A binder for this site on carbon monoxide dehydrogenase subunit G, from Rhodobacterales, faces a mixed surface. Leucine, isoleucine and valine side chains, which favor burial, lie beside lysine and arginine, whose charges need water or a polar partner.

Target sequence: MELTDEIRIAAPKHVVYAALQDPDVLRRCIPGCEELTKTDDNAYEAAIVLKIGPVKARFSGNVVLDTTGGPDAMSLSGQGNGGAAGHAKGGADVTLEEVDGETILRYEAKADIGGKLAQLGSRLIKGTATKLAGMFFKSFGEIVEEARAA

Starting minibinder: GFRERLFEALKRNFLNIRAGEVREESKEELYDLLEEAGVELEQQFVYLVSMYEKIEKASDEIIEKLAEKIVEELENGNTDFEFIVEFFKNQ

Computed backbone of the complex, before any changes:
């Protein structure tokens, strides 16, 4: 599965890059995130619960950031486990370009999905991942833009 | 017609799920039919995951009843799969 998109954020590149590494910002942006704990330099563990009515899907996972390309680029890699529902492994490459004091954020994400989740089929998995990524970057942009405007 | 195609696509895909098989062409057929009926698949993701976990152990009778229930709900304009939770409580 592969996702790509481009997001314009009304903030300078250095502000956006710092926010991408801020666990409090990330916790607020990840849909269903209940815990996000830093485990080492550039490494995190997360607990995510996706709820619809009385139904819950629980996932735990880890993420490692590669910030050697900062403030122009960042890579993420990680894996997630939903127990009986399945597992995921993947990563993302993010680039930032500053234009007229604003940031163009571009990302390319890849993931391998296994277990019972794979039985949903690639179309539903990609559609859901696109929606979740969209929710993340919408919240992210809003948080960063609100901090700048204050 | 559409009702019969949806019922057969549902039943076929449920049997594939129980068998542990991923058949992308059959899945695409089902998803096309569900979207024609107005279902926003990504919004139903958690219900679909929950349903697939239950289907693994379901009898042929339960699979047919579930497919019939889904067709009935969609014919009545209900595109929210929350009813699946109650369906499995009453099996």
């Amino acid at each position: 599965m592969e996702l790509t998109d481009e997001i314009r954020i009304a903030a300078p590149k250095h502000v956006v890059y710092a926010a991408l590494q801020d666990p409090d910002v990330l916790r607020r942006c990840i849909p269903g995130c209940e815990e996000l704990t830093k485990t080492d330099d550039n490494a995190y563990e997360a607990a995510i619960v996706l709820k619809i009515g009385p139904v819950k899907a629980r996932f735990s996972g880890n993420v490692v950031l590669d910030t050697t390309g900062g403030p122009d680029a960042m890579s993420l890699s990680g894996q997630g486990n939903g127990g009986a529902a399945g597992h995921a492994k993947g990563g993302a490459d993010v680039t930032l370009e500053e234009v007229d004091g604003e940031t163009i954020l571009r990302y390319e994400a890849k993931a391998d999905i296994g277990g019972k989740l794979a039985q949903l089929g690639s179309r539903l998995i990609k559609g859901t991942a696109t929606k979740l990524a969209g929710m993340f970057f919408k919240s992210f942009g809003e948080i960063v833009e609100e901090a700048r405007a204050a | 017609g559409f009702r019969e195609r949806l019922f057969e696509a549902l039943k076929r895909n449920f049997l594939n799920i129980r068998a542990g098989e991923v058949r992308e062409e059959s899945k695409e057929e089902l998803y096309d039919l569900l979207e024609e009926a107005g279902v926003e698949l990504e919004q139903q993701f958690v219900y679909l995951v929950s349903m697939y976990e239950k289907i693994e152990k379901a009898s042929d009778e339960i699979i047919e009843k579930l497919a019939e229930k889904i067709v009935e709900e969609l014919e009545n304009g209900n595109t929210d799969f929350e009813f699946i939770v109650e369906f499995f409580k009453n099996q």

Every binding outcome here comes from a computed assessment of the interface, and the structures too are predicted rather than measured. Each variant is compared with the parent sequence, the best design up to that point, and only mutations that improve on it are kept.

## Glu28Tyr

Binder Glu28, in helix 2, forms a salt bridge with target Arg123. What happens to binding in the Glu28Tyr variant?

It likely goes down. No reliable bound structure emerges, but neutral tyrosine cannot preserve the charge pair, a plausible cause.

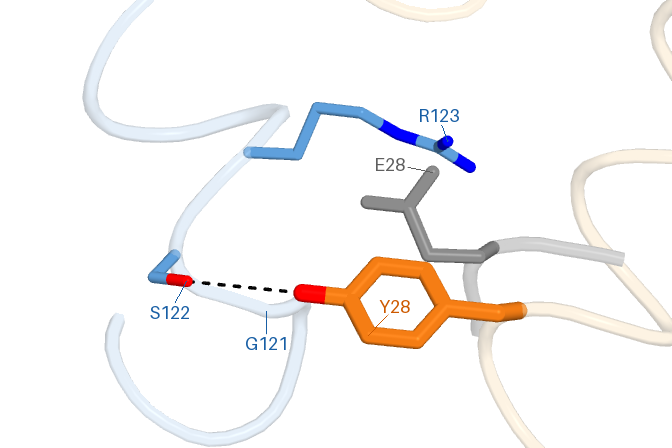
Glu28Tyr near target Ser122 and Arg123, with the old side chain gray, the new one orange and target residues blue. Dashes in these pictures mark polar contacts in a single prediction; only those that persist from model to model count as bonds in the text.

## Tyr31Leu

Binder Tyr31, in helix 2, lies against target Leu120, Arg123 and Leu124 and hydrogen-bonds to the Leu120 backbone. Were the binder to carry Tyr31Leu, how would it fare?

Likely on par with the parent sequence. Leucine keeps only the Arg123 contact. Shifts elsewhere may compensate: binder Lys27 moves its hydrogen bond from the backbone of target Gln119 to that of Ala118, and binder Phe45 reaches target Leu117.

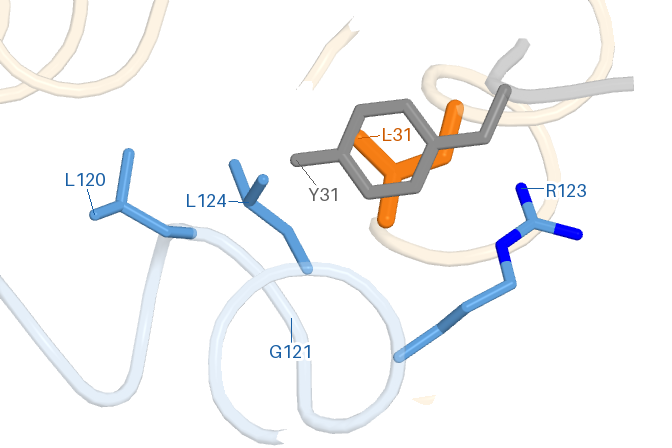
Tyr31Leu with target Leu120, Arg123 and Leu124.

## Val46Glu

Binder Val46, in helix 3, nestles among target strand residues Leu50, Ile52, Val55 and Lys56. Tighter or looser binding after Val46Glu?

Looser, by prediction. The binder's placement becomes uncertain, probably because burying a carboxylate in this largely nonpolar patch is costly.

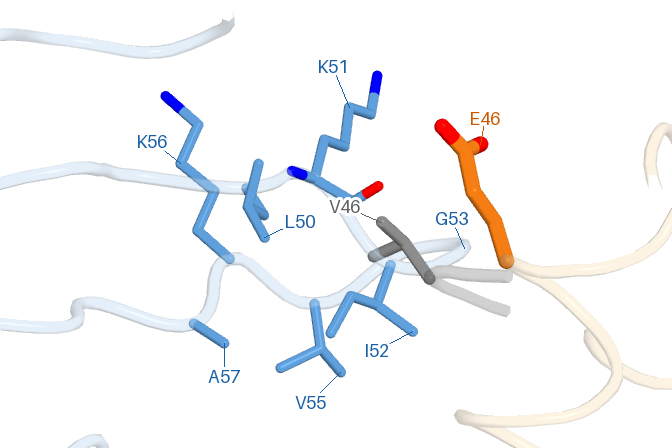
Val46Glu with target Leu50, Ile52, Val55 and Lys56.

## Glu24His

Binder Glu24, in helix 2, hydrogen-bonds to both the backbone and side chain of target Ser122. Would Glu24His disrupt binding?

Yes, binding is predicted to suffer. There is no trustworthy model of the contacts, though histidine may be unable to reproduce the carboxylate's paired hydrogen bonds.

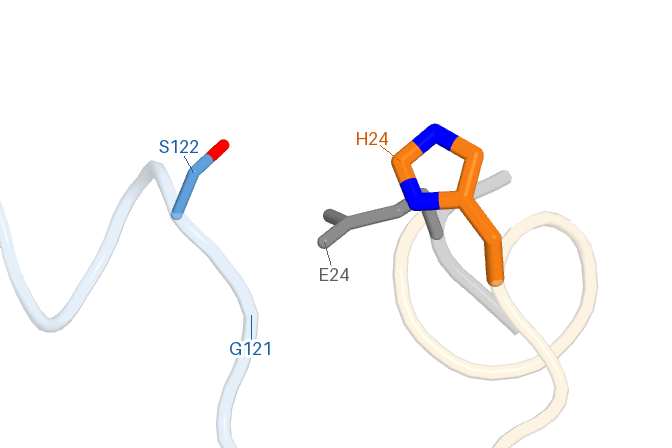
Glu24His beside target Gly121 and Ser122.

## Val46Trp

Following Val46Trp, which enlarges the side chain facing target Leu50, Ile52, Val55 and Lys56, how does the binder compare with the parent sequence?

It is expected to bind comparably. Tryptophan trades Val55 and Lys56 for target Phe59, while binder Tyr47 loses its hydrogen bond to the target Ile52 backbone. Gains and losses appear to cancel.

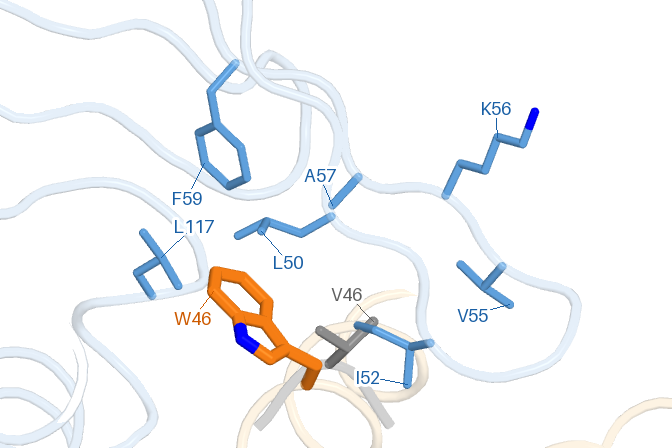
Val46Trp with target Leu50, Ile52 and Phe59.

## Tyr31Thr

The parent sequence still has Tyr31 spanning target Leu120, Arg123 and Leu124. What happens to binding in the Tyr31Thr variant?

It likely drops, and the complex cannot be modelled with confidence. Since leucine is tolerated, threonine may be too small or too polar to cover this surface.

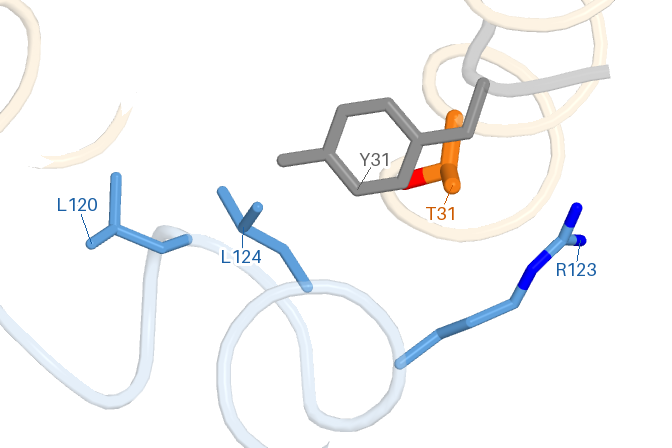
Tyr31Thr with target Leu120, Arg123 and Leu124.

## Val22Ser

Binder Val22 touches target Gln119 from a loop. How would a binder carrying Val22Ser fare?

Likely about as well as the parent sequence. Serine makes no lasting contact with the target, suggesting that the valine contributes little.

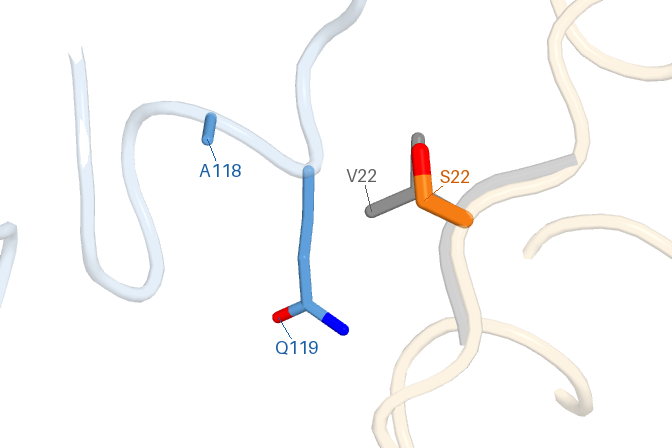
Val22Ser near target Ala118 and Gln119.

## Val46Phe

Val46Phe puts an aromatic ring where the binder's valine meets target Leu50, Ile52, Val55 and Lys56. Tighter or looser binding?

Neither, really, in the prediction. Phenylalanine keeps Leu50 and Ile52 and exchanges the others for target Ala57 and Phe59. Taken with tryptophan and glutamate, this suggests that nonpolar character matters more here than size.

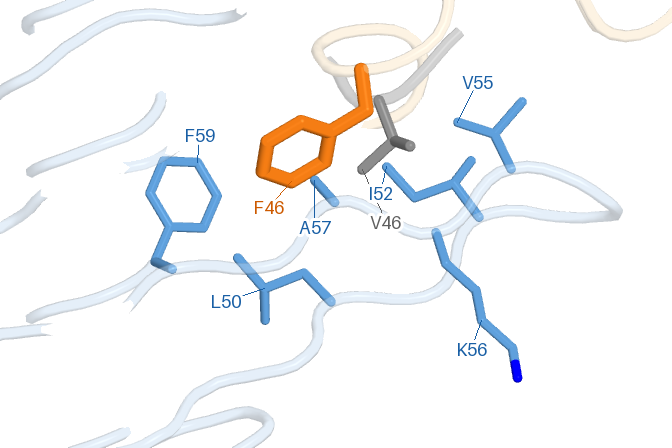
Val46Phe with target Leu50, Ile52, Ala57 and Phe59.

## Leu48Ile

Binder Leu48, in helix 3, only grazes target Leu120 and Leu124. Would Leu48Ile disrupt binding?

No, predicted binding looks undisturbed. Isoleucine settles against Leu124, but rearranging a side chain of the same size probably buries little extra surface.

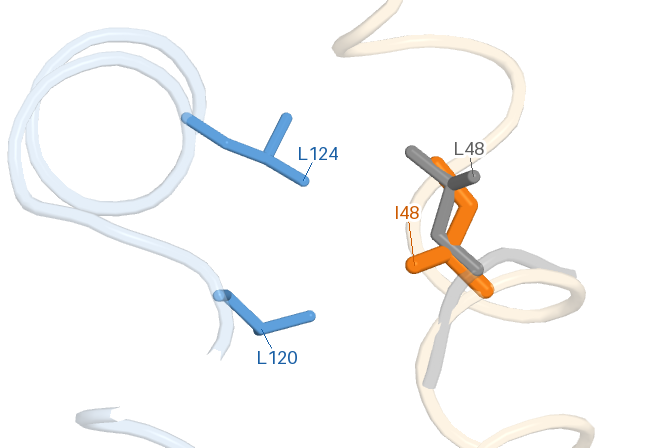
Leu48Ile beside target Leu120 and Leu124.

## Gln43Glu

Binder Gln43, in helix 3, makes only glancing contact with target Ile52 and Lys131. Following Gln43Glu, how does the binder compare with the parent sequence?

It is predicted to bind better, and the mutation is carried forward. Glutamate forms a salt bridge with Lys131. Its shape is close to glutamine's, so the added charge is the likely reason.

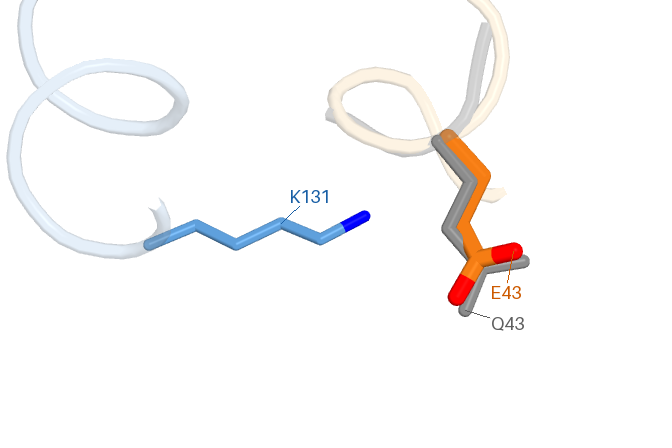
Gln43Glu beside target Lys131.

## Phe45Gln

Binder Phe45, in helix 3, rests on target Leu120, Leu124 and Thr128. What happens to binding in the Phe45Gln variant?

It likely falls. Glutamine still touches both leucines but loses Thr128, and the salt bridge from binder Glu43 to target Lys131 disappears. A polar amide presumably suits these leucines poorly, and new contacts with target Gly121 do not seem to compensate.

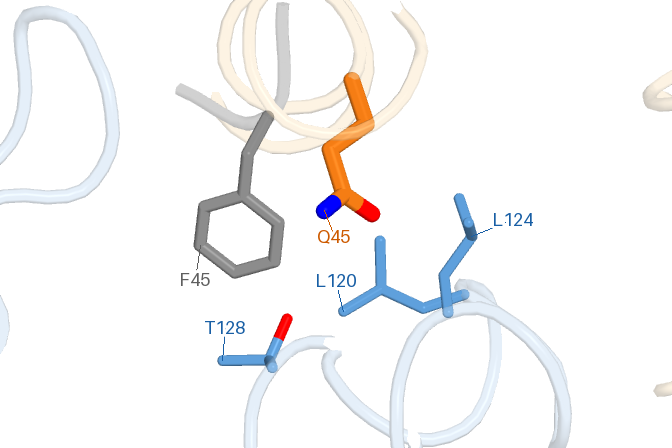
Phe45Gln with target Leu120, Leu124 and Thr128, the old binder overlaid on the new pose.

## Glu53Ala

Binder Glu53, in helix 3, just brushes target Ala84 and Ala85. Were the binder to carry Glu53Ala, how would it fare?

Likely level with the parent sequence. Alanine finds no stable contact, and the glutamate, lacking a charged partner on the target, probably offers little to lose.

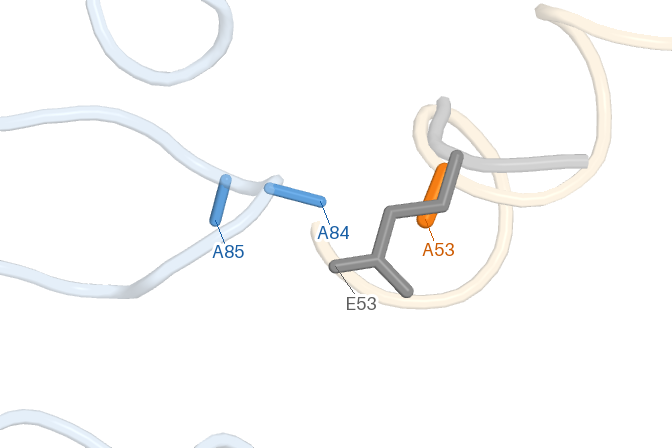
Glu53Ala near target Ala84 and Ala85.

## Tyr52Leu

Binder Tyr52, in helix 3, leans on target Gln119 and Leu120. Tighter or looser binding after Tyr52Leu?

Much tighter, by prediction, so Leu52 joins Glu43 in the parent sequence. Leucine contacts target Lys116 and Leu120, and binder Phe45 now reaches target Leu117. The smaller side chain may let the helices fit together more closely. That Leu117 contact also appears in variants with no predicted gain, so it is unlikely to explain the result alone.

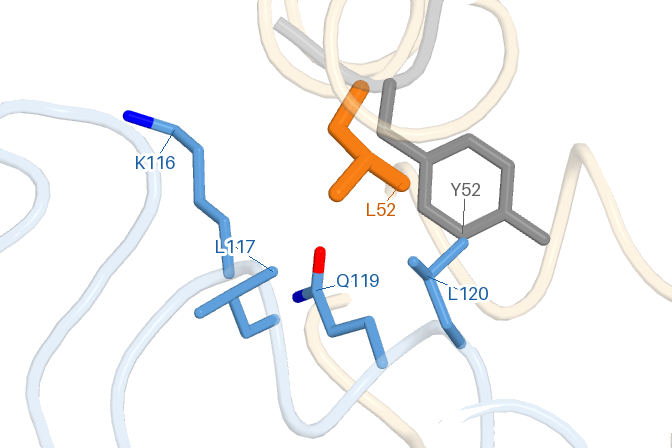
Tyr52Leu with target Lys116, Leu117, Gln119 and Leu120.

## Glu42Asp

Binder Glu42, in helix 3, sits against target Gly127. Would Glu42Asp disrupt binding?

Yes, computed binding weakens, and Glu42 stays. Aspartate leaves Gly127 and forms a salt bridge with target Lys131, so the contacts do not readily explain the decline. Perhaps a lysine already paired with binder Glu43 offers too little to repay the lost packing.

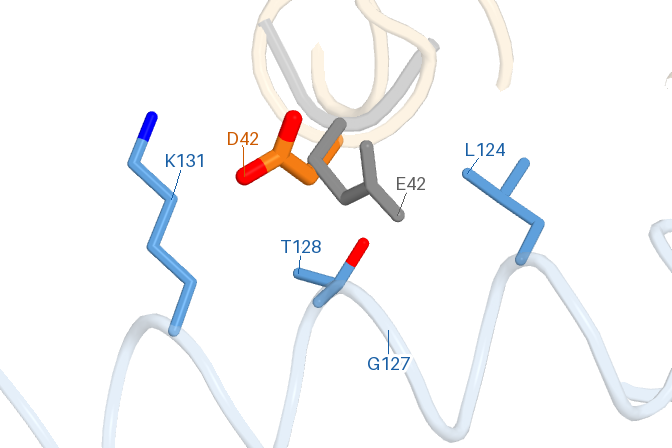
Glu42Asp with target Gly127, Thr128 and Lys131.

## Leu48Phe

Binder Leu48 remains at the edge of contact with target Leu120 and Leu124. Following Leu48Phe, how does the binder compare with the parent sequence?

It is expected to bind better, and the mutation is kept. Phenylalanine presses against Leu124. Isoleucine reaches the same residue without a predicted benefit, so the larger ring may fill the space more fully, although the two are tried in different parent sequences.

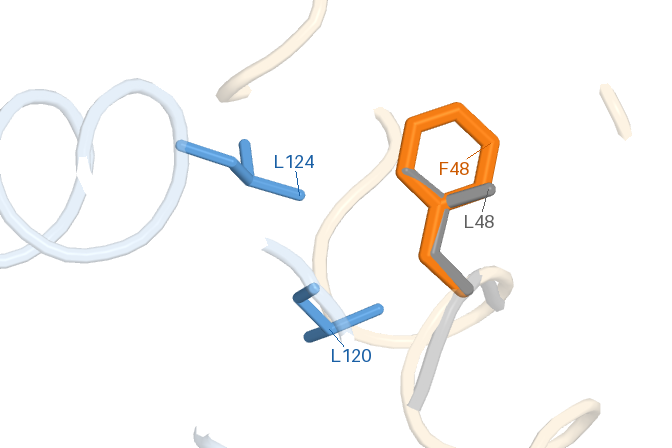
Leu48Phe beside target Leu120 and Leu124.

## What the target wants

The best design combines Gln43Glu, Tyr52Leu and Leu48Phe. Its interface is modelled with confidence, and its predicted binding is far better than that of the starting design.

Best sequence: GFRERLFEALKRNFLNIRAGEVREESKEELYDLLEEAGVELEEQFVYFVSMLEKIEKASDEIIEKLAEKIVEELENGNTDFEFIVEFFKNQ

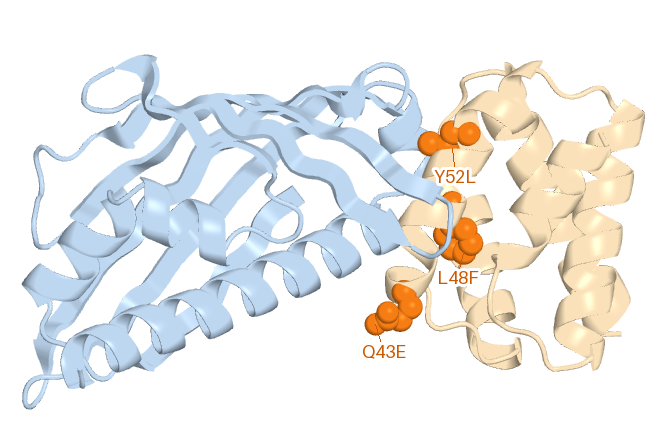
The final complex, with the target pale blue, the binder pale orange and side chains that differ from the start as orange spheres.

The predictions favor a nonpolar face on binder helix 3. Phe45, Phe48 and the compact Leu52 together cover target Leu117, Leu120 and Leu124. Binder position 46 meets the target strand around Leu50 and Ile52, where valine, phenylalanine and tryptophan serve about equally.

Around this core, they favor glutamates with defined partners: binder Glu24 with target Ser122, Glu28 with target Arg123, Glu42 against target Gly127, and Glu43 with target Lys131. Binder position 31 appears to need a sizeable packing side chain such as tyrosine or leucine, while positions 22 and 53 tolerate the small replacements tried.

In the binder, the predictions argue against glutamine at 45 or glutamate at 46, tyrosine at 52, threonine at 31, shortening Glu42, and trading the carboxylates at 24 and 28 for aromatic rings.